Researcher: The target is Immunity protein 22 of a polymorphic toxin system, from Bacillales: MAIYYFLFEAIPHEDNPERKEYSGAFVNCWVNSSDVNFALKSATSYVNDQGWEIIDVDEQNIVNRERYEEDDELEESLDCFDQAVNLGISAIFYTWPYDD

The starting antibody Fv, numbered sequentially along each chain, is: VH: QVQLQQSDAELVKPGASVKISCKASGYPFDIGSMHWVKQKPEQGLEWIGYISFRFLEAKYNEKFKGKATLTADKSSSTAYMQLNSLTSEDSAVYFCKMGRLSYWGQGTTLTVSS VL: DIVMTQSQKFMSTSLGNRVSVTCKASQNIDKFLAWFQQKPGQSPKTLIYSASIRNSGVPDRFTGSGSGTDFTLTINNVQSEDLAEYFCQQFNDSTLTFGGGTKLEIK

The two are predicted to dock like this:
């Protein structure tokens, strides 16, 4: 078992209320999994269940807790890492509005 | 508007090194990553690797380990690719690409010639 | 490594026709495939995400289909500005592997 980290780019589904305000998001996703293929499938299902369609995979790594422990700016990411350890999966959505 | 502006074309001798830059503007890219792609005429596109702006960590295609070094400067939103020990096989157009709606730089032509 | 194959290197057609560009993956990549257009002397432009989702500003005459290992980009009512090379690219893992490209010529 390892913690897989993905950075996705996603757009809201047509029926997602967030579509009114946001055109896209970066999605940081941490998955506790035995291999990368199961990890990706779990992450994409999780993001899709939240009403978002993944359109790109920007980053993919196996990560450990030490990556996050020495940087105060990564406290939210560390919390999500620990949540994935305990609950199997976690994500942070960073949305952006439509272009001006 | 998101724009990726790459440094100018380079003409260099075998054995030298070169550093190609890619400056992102129009969006703070402190969460995303910059990917680099090599295109040779008639040989298609090859992924080199990415550099994460958030973690300042690079991941490489195994084929390019030792050839390419990826770095970034968060304060200027600029990614860099250094190519070492250049040979004629390194002559190509190099693109930077950022995943938010798949923005591509204009390309940097590298010519390695004795 | 996931290998992306575009079996047709060149295709030639006339204005108004329908053409199909195919792409085959060496393993199941679900719908994690993008299509790019590259006009001569330009950088690539993204046409299709997730096998079938058109990028903003892409005309309706471009459609993507398929899942698993077999994918198709269909260009209906081909226009003169469609003279370009078309690449598929997988994103089933963090490596970006590309098909070899298909050059579309307009008679």
């Amino acid at each position: 078992m390892a913690i897989y980290y993905f950075l996705f780019e996603a757009i809201p589904h047509e029926d997602n209320p967030e579509r009114k305000e946001y055109s896209g998001a970066f999605v940081n996703c941490w998955v506790n999994s035995s291999d990368v293929n199961f990890a990706l499938k779990s992450a994409t299902s999780y993001v899709n269940d939240q009403g978002w369609e993944i359109i790109d995979v920007d980053e993919q790594n196996i990560v450990n807790r030490e990556r996050y422990e020495e940087d105060d700016e990564l406290e939210e990411s560390l919390d999500c890492f620990d949540q994935a350890v305990n609950l199997g999966i976690s994500a942070i959505f960073y949305t952006w509005p439509y272009d001006d | 508007q998101v724009q990726l502006q790459q440094s100018d074309a380079e003409l260099v001798k075998p054995g030298a090194s070169v550093k190609i830059s890619c400056k992102a503007s129009g969006y703070p890219f402190d969460i995303g990553s910059m990917h680099w792609v090599k295109q040779k005429p008639e040989q298609g596109l090859e992924w080199i690797g990415y550099i994460s702006f958030r973690f300042l960590e690079a991941k490489y295609n195994e084929k390019f380990k030792g050839k390419a070094t990826l770095t970034a400067d968060k304060s200027s939103s600029t990614a860099y690719m250094q190519l070492n020990s250049l040979t004629s096989e390194d002559s190509a157009v190099y693109f930077c690409k950022m995943g938010r709606l798949s923005y591509w730089g204009q390309g940097t032509t590298l010519t390695v010639s004795s | 490594d996931i290998v992306m194959t575009q079996s047709q290197k060149f295709m030639s057609t006339s204005l108004g026709n329908r053409v199909s560009v195919t792409c085959k993956a060496s393993q199941n990549i679900d719908k994690f495939l993008a299509w790019f257009q590259q006009k001569p002397g330009q950088s690539p432009k993204t046409l299709i995400y997730s096998a079938s989702i058109r990028n903003s500003g892409v005309p309706d005459r471009f459609t993507g289909s398929g899942s698993g290992t077999d994918f198709t980009l269909t260009i209906n009512n081909v226009q003169s500005e469609d003279l370009a090379e078309y690449f598929c690219q997988q994103f089933n893992d963090s490596t970006l592997t590309f098909g070899g490209g298909t050059k579309l010529e307009i008679k």

Modeller: Every structure and binding effect discussed here is computed, not measured.

Researcher: What does heavy G99R do in CDR-H3?

Modeller: It scores below the starting design. Glycine only grazes target E9, D56 and D58, and arginine forms no salt bridge there. Light F32 and I53 also lose their packing on target T44 and E53.

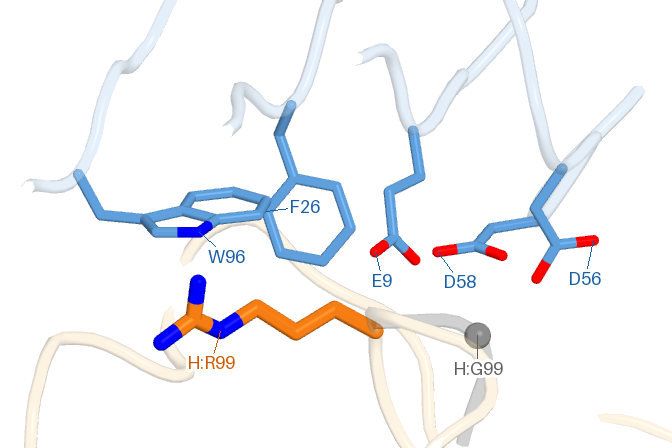
Heavy G99R near target E9, D56 and D58, with the old side chain gray, the new one orange and target residues blue. Each close-up shows one of several predicted models, with close polar atoms joined by dashes; the text goes by what most predictions agree on, which may be fewer bonds.

Researcher: And light F91L, in CDR-L3?

Modeller: That is computed to be unfavorable. Phenylalanine rests against target I55 and D56, while leucine reaches only D56. The salt bridge from heavy K97 to target D56 also goes, so the ring may help seat its neighbors.

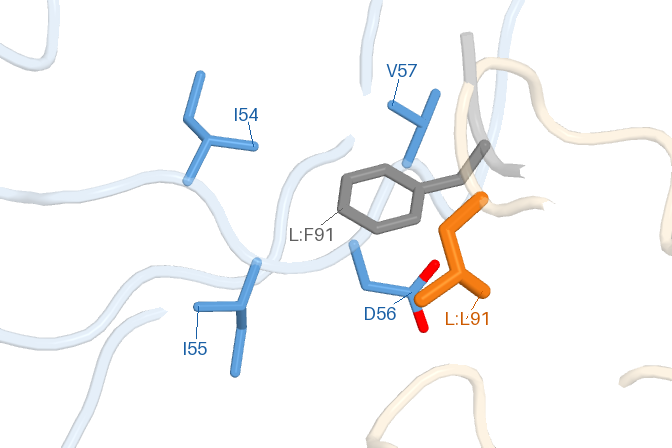
Light F91L beside target I55 and D56.

Researcher: How about heavy I31L, in CDR-H1?

Modeller: It is predicted to be tolerated, with no gain, so isoleucine stays. These similarly sized hydrophobic side chains both lie against target F26 and Y94.

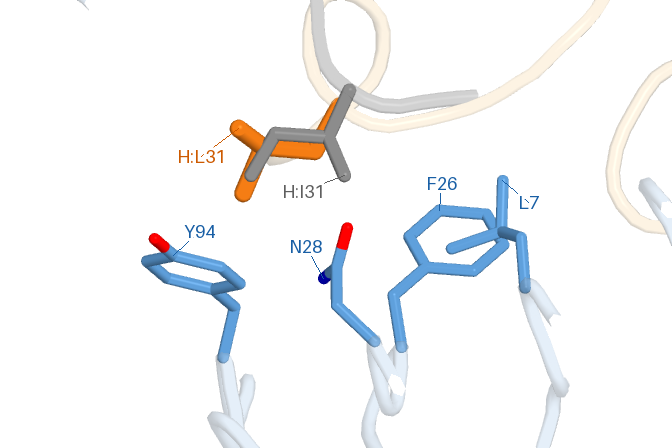
Heavy I31L with target F26 and Y94.

Researcher: What if heavy Y103M comes with light S50D?

Modeller: The pair scores below the running best. In CDR-H3, methionine loses tyrosine's faint contact with target D99. In CDR-L2, aspartate gives up serine's hydrogen bond to the target I54 backbone and sits near target E53, which loses its salt bridge with light K31. Repulsion is plausible, but neither change is isolated.

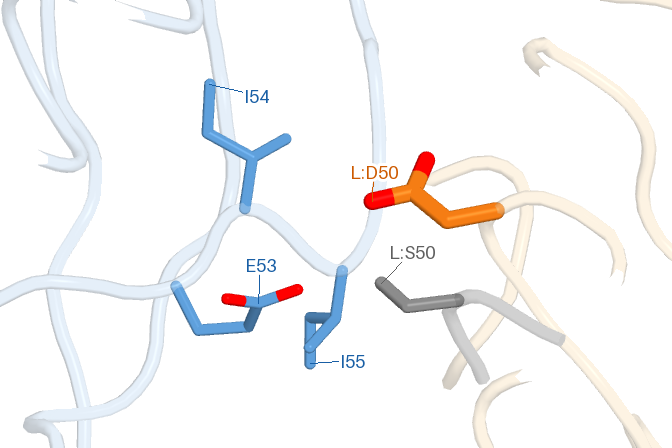
Light S50D near target E53 and I54.

Researcher: What happens with light Y49R, in the framework?

Modeller: The prediction is that it is severely damaging. Arginine still touches target I55, but light F32, S50 and I53 all lose contacts. The flat aromatic ring probably supports this patch better than a flexible, charged chain.

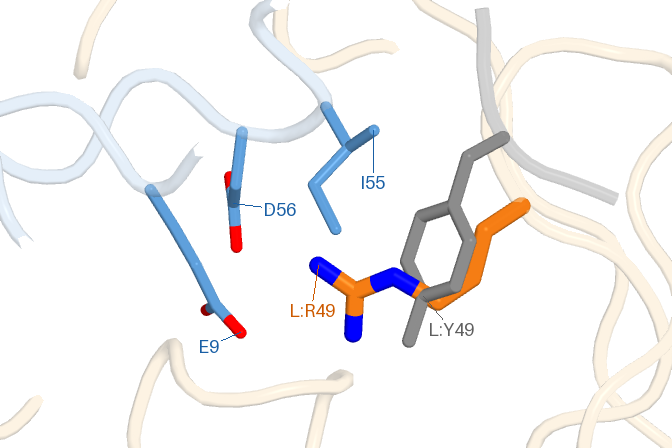
Light Y49R beside target I55.

Researcher: And light S94D, in CDR-L3?

Modeller: It scores level with the running best and is not kept. Aspartate retains serine's contact with target Q60, hydrogen-bonds to its backbone and touches target E59. Approaching that acid may cancel the benefit.

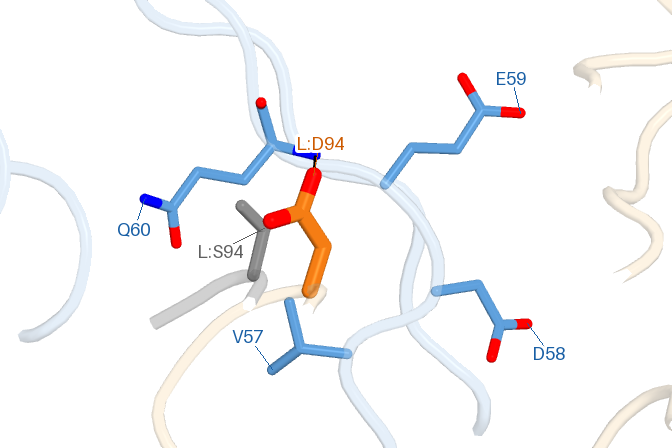
Light S94D with target E59 and Q60.

Researcher: How does heavy R54Q fare in CDR-H2?

Modeller: This change is predicted to be advantageous and joins the running best. Arginine leans on target L74 and hydrogen-bonds to target Y94, whereas glutamine bonds to target N28. A shorter, neutral amide may fit better, though the contacts alone don't explain the gain.

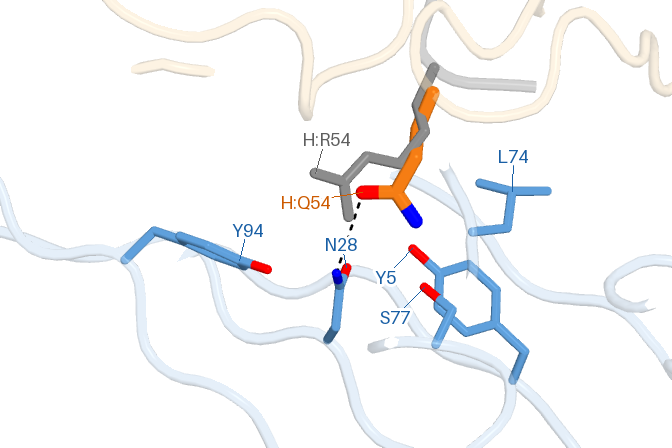
Heavy R54Q among target N28, L74 and Y94.

Researcher: What about heavy I31F together with light F91D?

Modeller: They score far below the running best. Heavy I31 nestles against target L7, F26 and Y94, but phenylalanine keeps only Y94. Light D91 loses target I55 and V57 and puts negative charge beside target D56. Either change could be responsible.

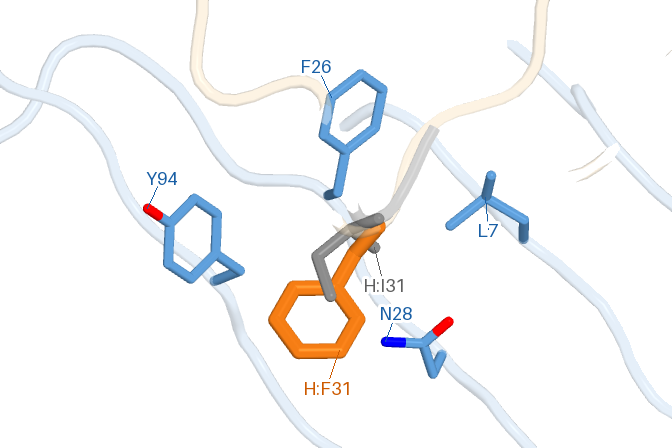
Heavy I31F near target L7, F26 and Y94.

Researcher: And heavy Y50K, in CDR-H2?

Modeller: It is computed to be unfavorable. Tyrosine lies along target E59 and hydrogen-bonds to the target Q60 backbone. Lysine bonds to the target D58 backbone instead, and the antibody shifts, suggesting that the ring helps set its position.

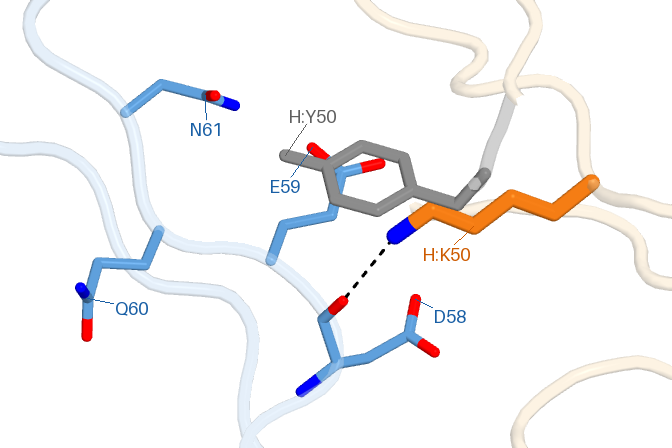
Heavy Y50K beside target D58, E59 and Q60.

Researcher: What does light L96R do in CDR-L3?

Modeller: It scores above the running best and is carried forward. Leucine has no lasting target contact, while arginine forms salt bridges with target D56 and D58. Reaching those acids apparently outweighs the loss of heavy S33's hydrogen bond to the target D58 backbone.

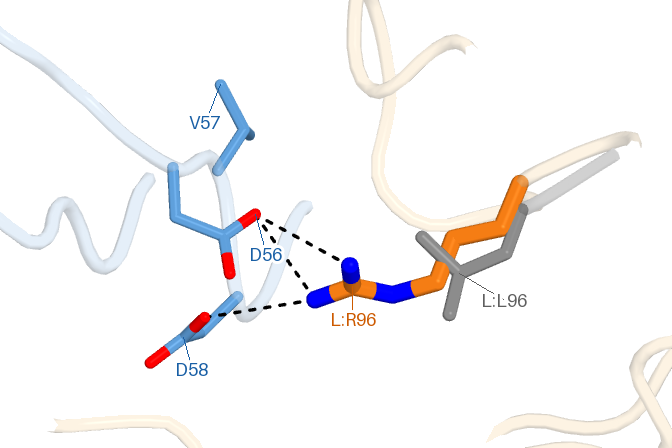
Light L96R with target D56 and D58.

Researcher: How about light N92Q with light D93S, in the same loop?

Modeller: Together they are computed to be favorable, and both are kept. Light N92 only brushes target L40 and Q60, whereas light Q92 hydrogen-bonds to Q60 through its own backbone. Position 93 stays marginal, though losing a negative charge may suit this acidic target. The credit can't be divided.

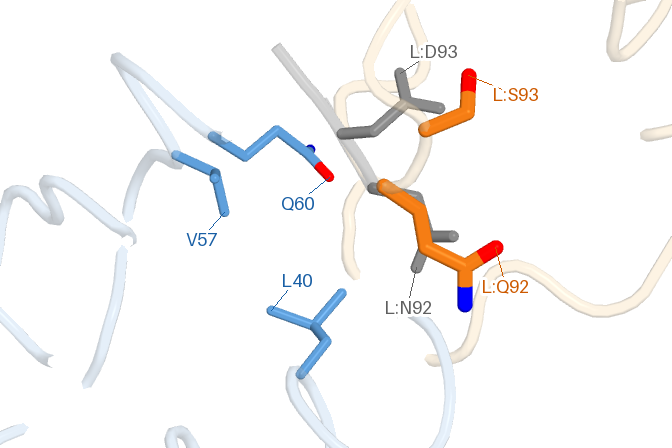
Light N92Q and D93S near target L40 and Q60.

Researcher: And heavy S33K, in CDR-H1?

Modeller: That is predicted to be highly damaging. Serine simply sits against target E59. Lysine adds a salt bridge there and touches target L7 and D58, but heavy I31 loses L7 and heavy H35 loses its bond to the D58 backbone. Crowding is a likely cause.

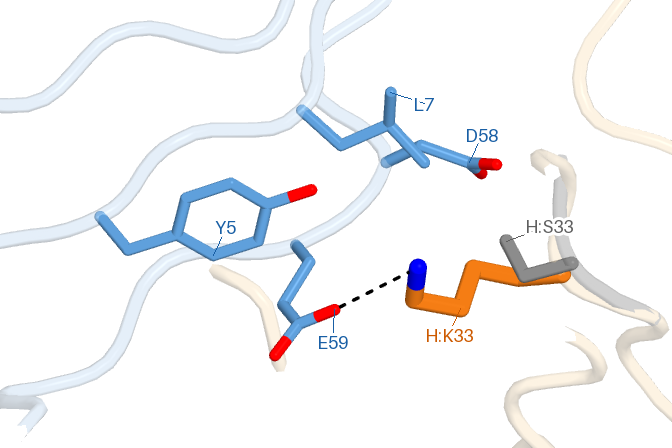
Heavy S33K among target L7, D58 and E59.

Researcher: What comes of pairing heavy Y50R with light R96I?

Modeller: This round scores far below the running best. Heavy R50 gains a salt bridge to target E59 but drops the bond to the target Q60 backbone. Light I96 forfeits the salt bridges to target D56 and D58 and a bond to the target V57 backbone. Earlier rounds suggest both changes may contribute.

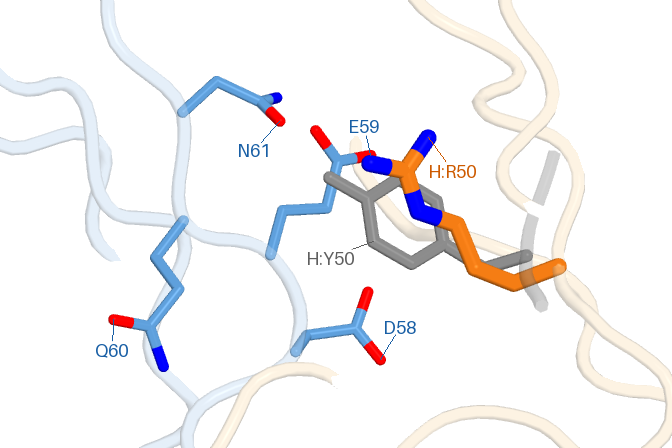
Heavy Y50R beside target E59 and Q60.

Researcher: What about light S50E alone?

Modeller: The change is computed to be unfavorable. Serine's bond to the target I54 backbone disappears, and glutamate presses against target E53. As with aspartate earlier, like charges probably repel. Light R96 also loses its salt bridge to target D58.

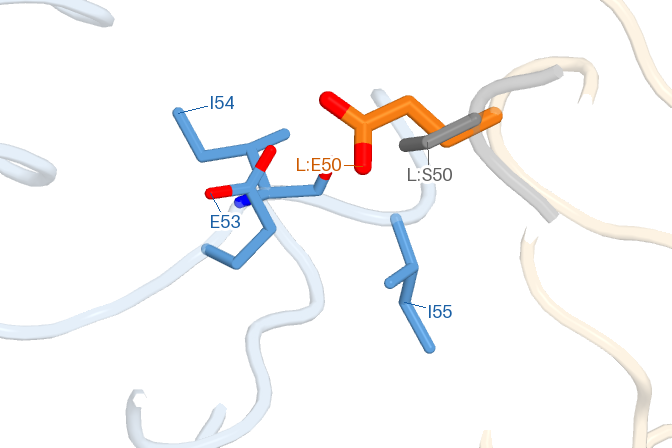
Light S50E near target E53 and I54.

Researcher: And heavy S52Y, in CDR-H2?

Modeller: It scores far below the running best. Tyrosine trades serine's hydrogen bond to target E59 for one to target Y5, and packs against target Y5, L7 and E59. Heavy H35 loses its hold on target D58, and heavy E57 ends up near target E59. The ring seems too bulky here.

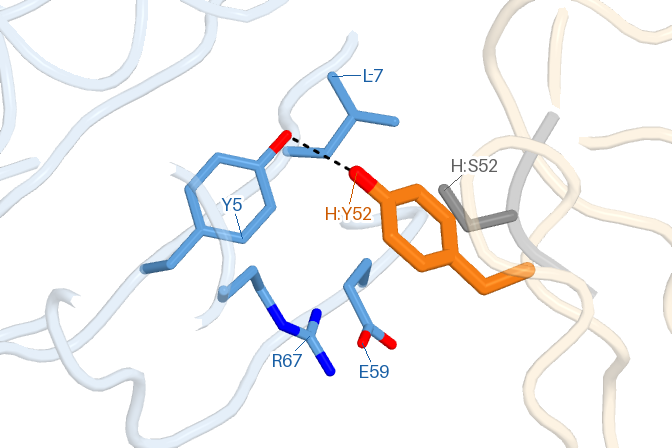
Heavy S52Y among target Y5, L7 and E59.

Researcher: Which design is best overall?

Modeller: The one with heavy R54Q and light N92Q, D93S and L96R, which scores far above the start with a confidently predicted interface: VH: QVQLQQSDAELVKPGASVKISCKASGYPFDIGSMHWVKQKPEQGLEWIGYISFQFLEAKYNEKFKGKATLTADKSSSTAYMQLNSLTSEDSAVYFCKMGRLSYWGQGTTLTVSS VL: DIVMTQSQKFMSTSLGNRVSVTCKASQNIDKFLAWFQQKPGQSPKTLIYSASIRNSGVPDRFTGSGSGTDFTLTINNVQSEDLAEYFCQQFQSSTRTFGGGTKLEIK

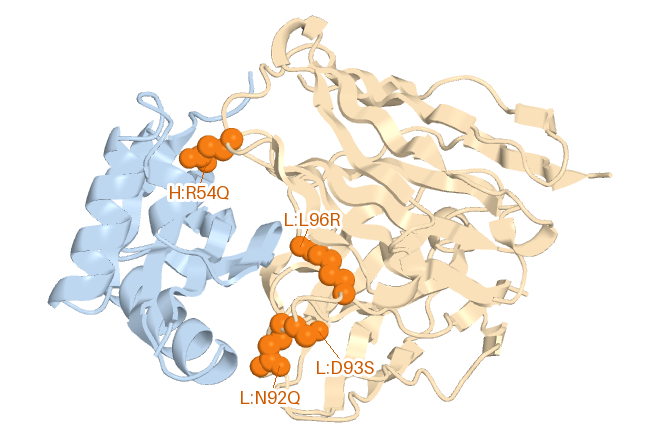
The final complex, with the target pale blue, the binder pale orange and side chains that differ from the start as orange spheres.

Researcher: So what does this target want from a binder?

Modeller: The predictions favor a close fit along the acidic stretch from target E53 to Q60. Light K31, light R96 and heavy K97 supply positive charge, while heavy H35, heavy Y50 and light S50 hydrogen-bond to its backbone. Aromatic rings are preferred at heavy 50 and light 49 and 91, serine at heavy 33 and 52, and glutamine over arginine at heavy 54. Heavy 31 suits isoleucine or leucine against target F26 and Y94. Heavy F55 and R100 also carry contacts, but are never varied.

The predictions disfavor acids at light 50, bulk in place of those heavy serines, and positive charge at heavy 33, 50 or 99 or light 49. Even on this acidic surface, a new salt bridge appears to help only when the surrounding fit survives.